Student: The target is a histidine kinase from Actinomycetes, possibly just one domain of it. Its sequence is: MIDELRRLVHGMMPAALLERGLVAATEDLVDRVPIPTDLDVDAAADRLPPAVESTAYFVVAESLANAVKHARASALAVRLGRVDGLLRIEVRDDGVGGARIGGRGLRGMADRVDALGGQLSVDSPLDQGTRIVADVPCGS

The starting binder is a nanobody, numbered sequentially along its chain: QVQLVESGGALVQPGGSLRLSCAASGFTVSGRSSRWYRQAPGKEREWVAGMSGDGDRLSYEDSVKGRFTISRDDARNTVYLQMNSLKPEDTAVYYCNVFAGRDYWGQGTQVTVSS

Folding the sequences together gives this model.
């Protein structure tokens, strides 16, 4: 399971993302996670520019993989929302915390988000879980 | 309807003890991580104690270690914070947090430690 998530992140984007968009691809991804995961998506978080959707998918997939591999979490949450011309991606776990922007693939996430003019933030105090938020300009 | 309700806050003398309760409805606390936070006037809310979903990992902020104990009663669907050897610095509103697909918070219960 975790290796399959890693391969998705490092390999080809799934056909679902290209053909059915970010929401469908995210639903498929969440269904494969072996930890109870709540998904809350805004209807407006679909049919976005391809670069925005692929970056958002990468952020979700990598964040979920980190949580499964490292967090010892009992539950996860993924939110996709659109606010004021930004796509907001949030991934939250209730695990051990201690993630930092320079480790566990978070630098790669931050770099990809920054390349689109966005921002990635990580709030991961020890024993309080991890919250990753990416805001990506998505137009209009 | 999901709800967390804290209770047990009171005025107590230094050195005293209190037990806070956080009763949950609309979901079960078993299998869910639980945390207590507190907020003193004019300060940011700070983490106090946490318990993992399976109950095997307990953690405490340094200033409360050895004095506070987080626990859970699955039959009553309630999270507890036992507070011993209370100090004036423990004066705050105490909040329960449970993660169940999202973070749920209670309304808070006031603890005041004063002569």

Where does it sit?

Tutor: On strands and neighboring loops that mix acidic and basic side chains. The binder's Phe99 rests against the target's Ala75, Leu76, Arg92 and Asp94, while its Arg57 and Asp103 form salt bridges with the target's Asp127 and Arg92, respectively. All structures and outcomes here are computed predictions, untested by experiment.

Student: Does the first substitution, G53A, disrupt association with the target?

Tutor: Yes, predicted association suffers. In CDR2, glycine and alanine alike only graze the target's Ser74, so the contacts don't explain the decline.

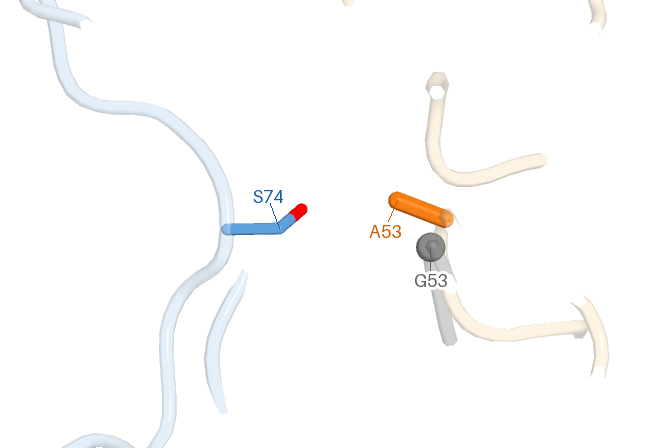
G53A beside Ser74, with the old side chain gray, the new one orange and the target's residues blue. In every panel, a dashed line is a polar contact in that particular model; the text counts only contacts that most of the models share.

Student: If R32K/G53Q were adopted, would it be worth keeping?

Tutor: No, predicted binding declines sharply. The binder's Arg32, in CDR1, and Gly53 only brush the target, yet the variant has no reliable pose. Neither substitution can be singled out.

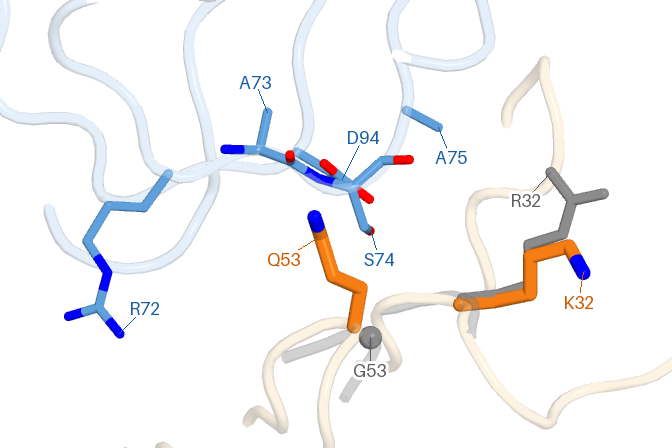
R32K/G53Q laid onto the earlier pose, near target residues Arg72, Ser74 and Ala75.

Student: Would S59D/G101I make a stronger or a weaker candidate?

Tutor: Neither; it seems equivalent in the model and is not kept. In CDR3, Ile101 gains packing against target strand residues including Asp38, Ala77 and Arg79, and a backbone hydrogen bond to the target's Arg92. In CDR2, however, Asp59 puts negative charge beside the target's Asp127. The effects may cancel.

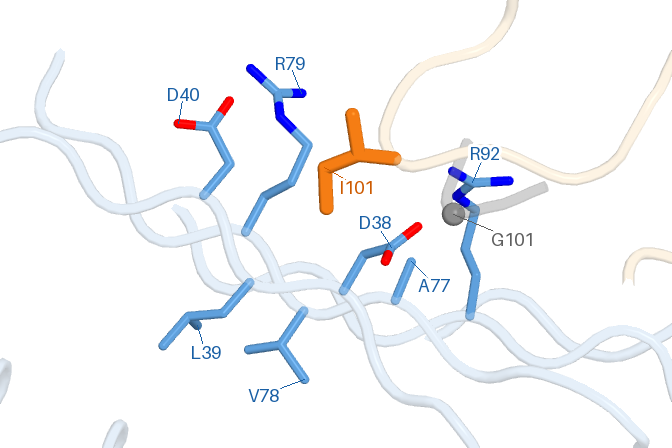
G101I with target residues Asp38, Asp40, Ala77, Arg79 and Arg92.

Student: What consequence does F99V/R102S have for binding?

Tutor: Predicted binding becomes much weaker, with no dependable placement. Valine probably cannot cover the patch under the binder's Phe99 ring, though the other CDR3 change may contribute.

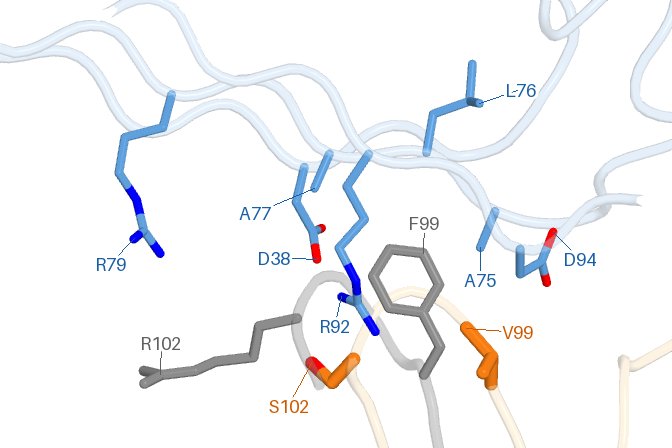
F99V/R102S with target residues Ala75, Leu76, Arg79 and Arg92.

Student: Will the target be bound less tightly after R35K/S59P?

Tutor: Yes, far less tightly, the model predicts, and the pose becomes uncertain. Arg35 in CDR1 hydrogen-bonds to the target's backbone at Asp94 and Asp127. Lysine may fail to span both, or proline may distort CDR2.

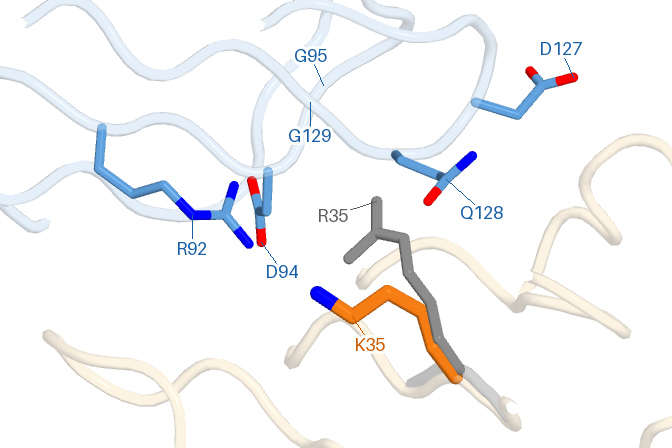
R35K laid onto the earlier pose, near target residues Asp94, Asp127 and Gln128.

Student: True or false: relative to the running best, S59I would favor binding.

Tutor: False; it is expected to disfavor binding strongly. The binder's Ser59 lies against the target's Asp127, and with isoleucine no convincing pose emerges. A larger, greasy group may suit that carboxylate poorly.

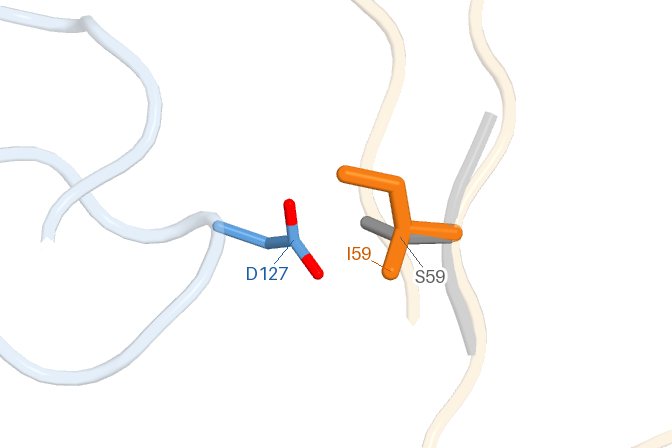
S59I laid onto the earlier pose, beside the target's Asp127.

Student: Does F99Y/D103W disrupt association?

Tutor: Yes, severely in the prediction, leaving no trustworthy pose. Tryptophan cannot replace the salt bridge from the binder's Asp103 to the target's Arg92, and tyrosine adds a hydroxyl to a closely packed ring. Either could be responsible.

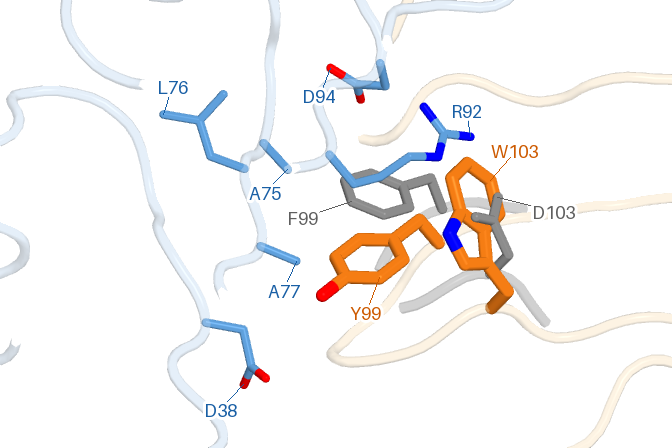
F99Y/D103W laid onto the earlier pose, near target residues Leu76, Arg92 and Asp94.

Student: Would G101D be worth keeping?

Tutor: No, computed binding falls steeply. The binder's Gly101 lightly touches the target's Asp38 and Ala77, whereas the variant cannot be placed reliably. Repulsion between the aspartates is plausible, as is a need for glycine's flexibility.

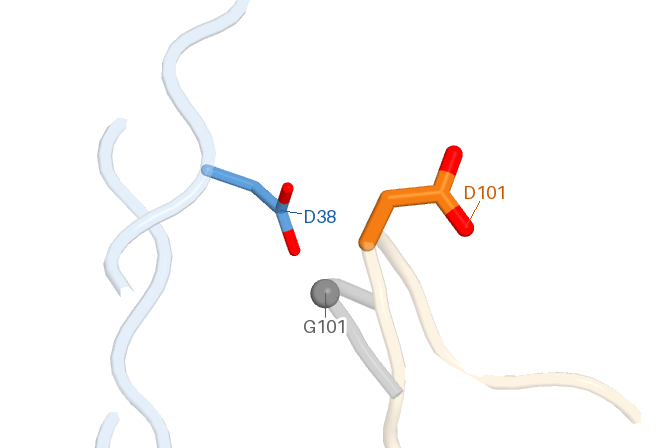
G101D with the target's Asp38.

Student: Would the S59T variant be a stronger or a weaker candidate?

Tutor: Neither; predicted binding is about the same, so the starting design remains the running best. Threonine sits against the target's Asp127 as serine does, suggesting that either small, polar side chain fits.

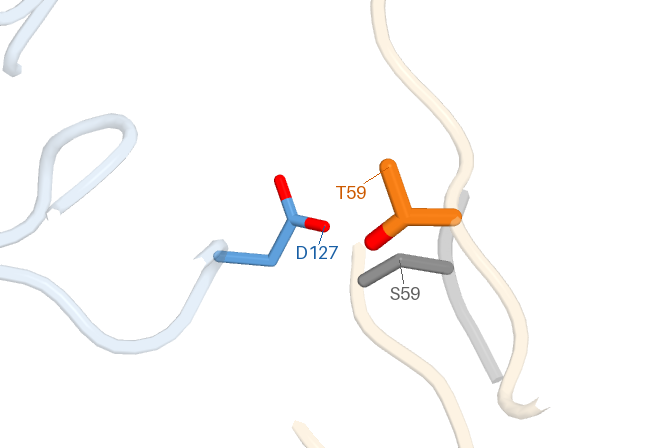
S59T beside the target's Asp127.

Student: What does R102Y do to binding?

Tutor: Predicted binding becomes stronger, making this the running best. Arg102 in CDR3 holds a positive charge near the target's Arg79. Tyrosine instead packs against that arginine and hydrogen-bonds to the target's Asp40, while the binder's Gly101 gains a backbone hydrogen bond to the target's Asp38. Trading repulsion for packing probably helps.

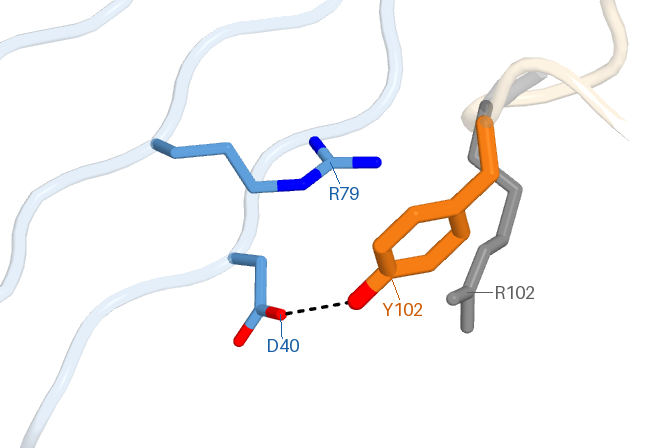
R102Y with target residues Asp40 and Arg79.

Student: Will the target be held less tightly after R35Q/Y102D?

Tutor: Yes, much less tightly by prediction, with no credible pose. Glutamine may not reach the target backbone that the binder's Arg35 engages, and aspartate gives up the ring lying against the target's Arg79.

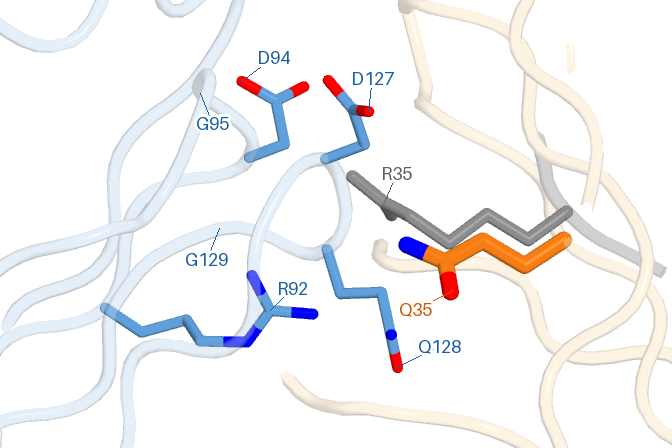
R35Q with target residues Asp94, Asp127 and Gln128.

Student: True or false: S33N would favor binding over the running best.

Tutor: True; the predicted gain is large, and it is carried forward. Ser33 in CDR1 contacts only the target's Asp94. Asparagine keeps that hydrogen bond, adds bonds to the target's backbone at Arg72 and Asp94, and bonds through its own backbone to the target's Ser74. Its longer amide seems to link two target loops. The binder's Asp54 also gains a salt bridge with the target's Arg72, although backbone bonds from the binder's Gly53 and Gly101 are lost.

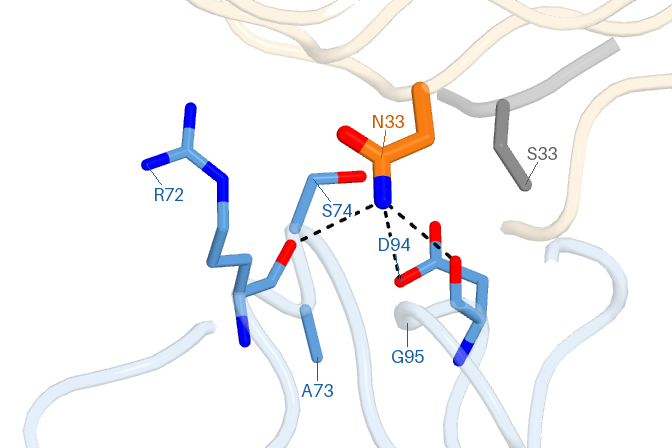
S33N with target residues Arg72, Ser74 and Asp94.

Student: Does R32F/R57Y disrupt association?

Tutor: Yes, modelled association weakens. The binder's Phe32 gains packing against the target's Ser74 and Ala75, but Tyr57 in CDR2 offers the target's Asp127 a hydrogen bond in place of a salt bridge. Losing that charge pair may outweigh the packing.

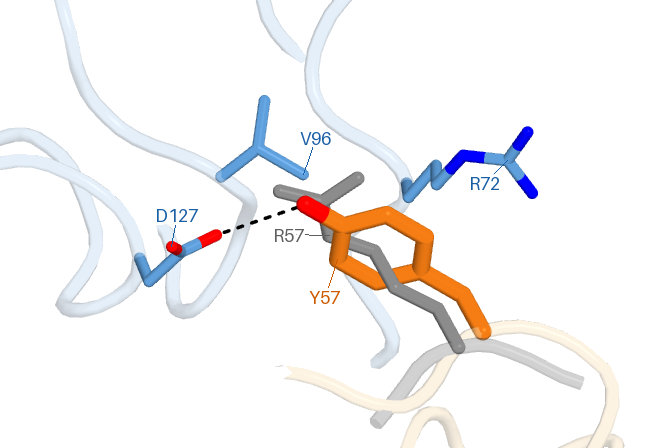
R57Y with target residues Arg72, Val96 and Asp127.

Student: If R32F/A100L were adopted, would it be worth keeping?

Tutor: Yes, predicted binding improves, and this becomes the running best. Where the binder's Arg32 only skims the surface, phenylalanine settles against the target's Pro36 and Ser74. In CDR3, Leu100 hardly meets the target's Ala75, just like the alanine it replaces. The ring is the likelier contributor, but no step isolates it.

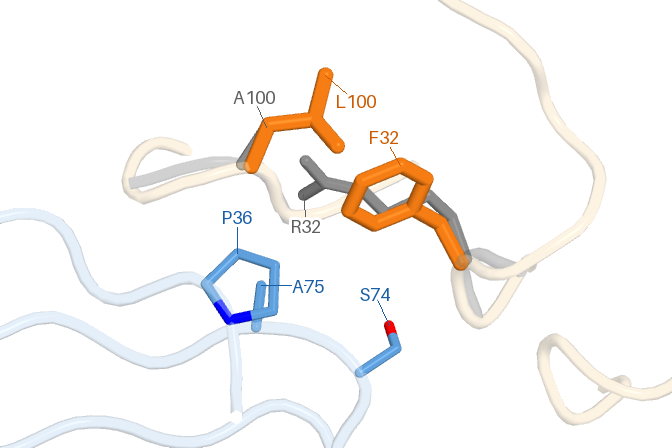
R32F/A100L with target residues Pro36, Ser74 and Ala75.

Student: Would R35M give a stronger or a weaker candidate?

Tutor: Weaker, the model suggests. Methionine still lies against the target's Gln128 but loses arginine's hydrogen bonds to the target's backbone at Asp94, Gly95 and Asp127. The binder's Asn33 and Arg57 also lose contacts with the target's Arg72. Length without hydrogen-bond donors appears insufficient.

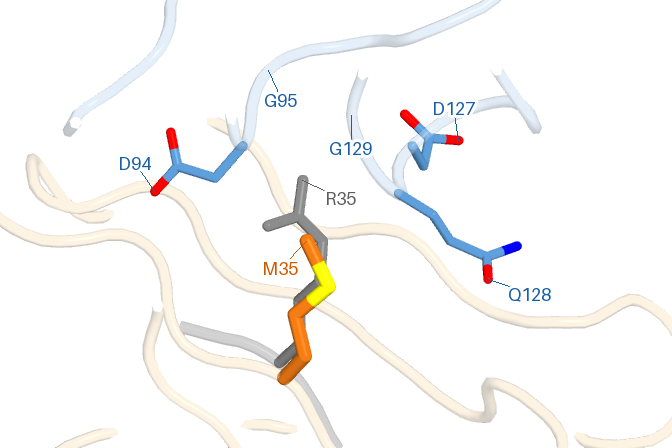
R35M with target residues Asp94, Gly95, Asp127 and Gln128.

Student: What consequence does G101L have?

Tutor: Binding is expected to become far weaker. In the running best, Gly101 makes a backbone hydrogen bond to the target's Arg79; with leucine, the pose is unresolved. Bulk alone is a doubtful explanation, since isoleucine is tolerated alongside S59D in the starting design. Side-chain shape or the altered neighbors in CDR3 may matter.

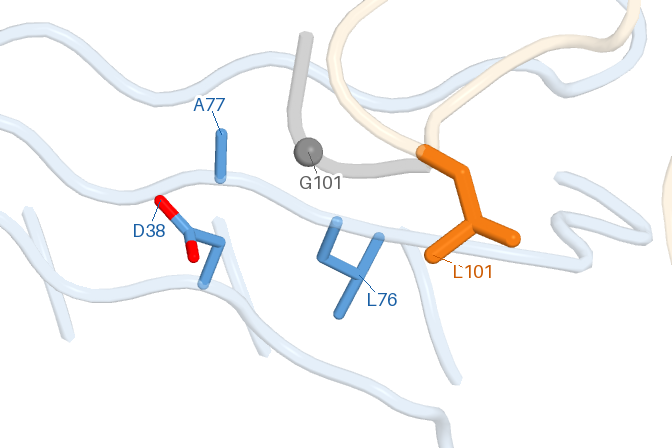
G101L laid onto the earlier pose, near target residues Asp38, Leu76 and Ala77.

Student: Will the target be bound less tightly after N33S/S59G?

Tutor: Yes, far less tightly in the prediction. The binder's Ser33 retains hydrogen bonds to the target's Ser74 and Asp94 but misses its Arg72, and the binder's Gly59 scarcely reaches the target's Asp127. This agrees with the gain from S33N, though both substitutions may cost something.

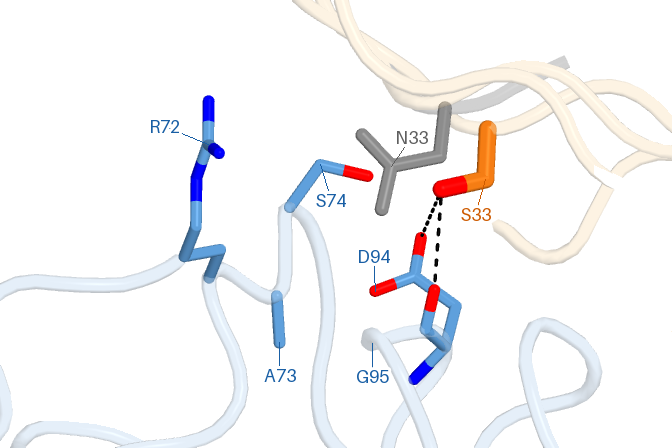
N33S with target residues Arg72, Ser74 and Asp94.

Student: Which design is best overall?

Tutor: The one carrying R32F/S33N/A100L/R102Y, with a confidently modelled interface and far better predicted binding than the start: QVQLVESGGALVQPGGSLRLSCAASGFTVSGFNSRWYRQAPGKEREWVAGMSGDGDRLSYEDSVKGRFTISRDDARNTVYLQMNSLKPEDTAVYYCNVFLGYDYWGQGTQVTVSS

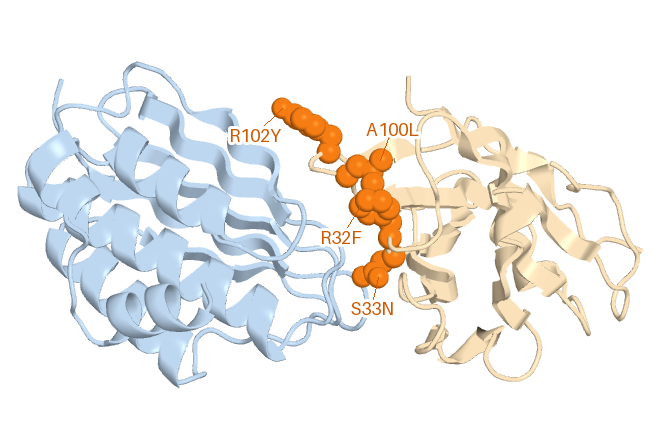
The final complex, with the target pale blue, the binder pale orange and the side chains that differ from the start as orange spheres.

Student: What does this target want from a binder?

Tutor: The predictions favor side chains that hydrogen-bond to its loop backbone, namely the binder's Asn33 and Arg35, and tyrosine rather than arginine at binder position 102, facing the target's Arg79. Single substitutions support all three.

Contacts and paired substitutions also point to the binder's Phe32 and Phe99 for aromatic packing, and its Arg57 and Asp103 for salt bridges. Its framework residues Tyr37 and Trp47 meet the target's Gln128 but are never varied, and the value of its Leu100 is unclear.

The predictions also favor a small polar residue at binder position 59 and keeping glycine at 53 and 101. They argue against a bulky hydrophobe beside the target's Asp127, aspartate or leucine at binder position 101, and giving up hydrogen bonds to the target's backbone.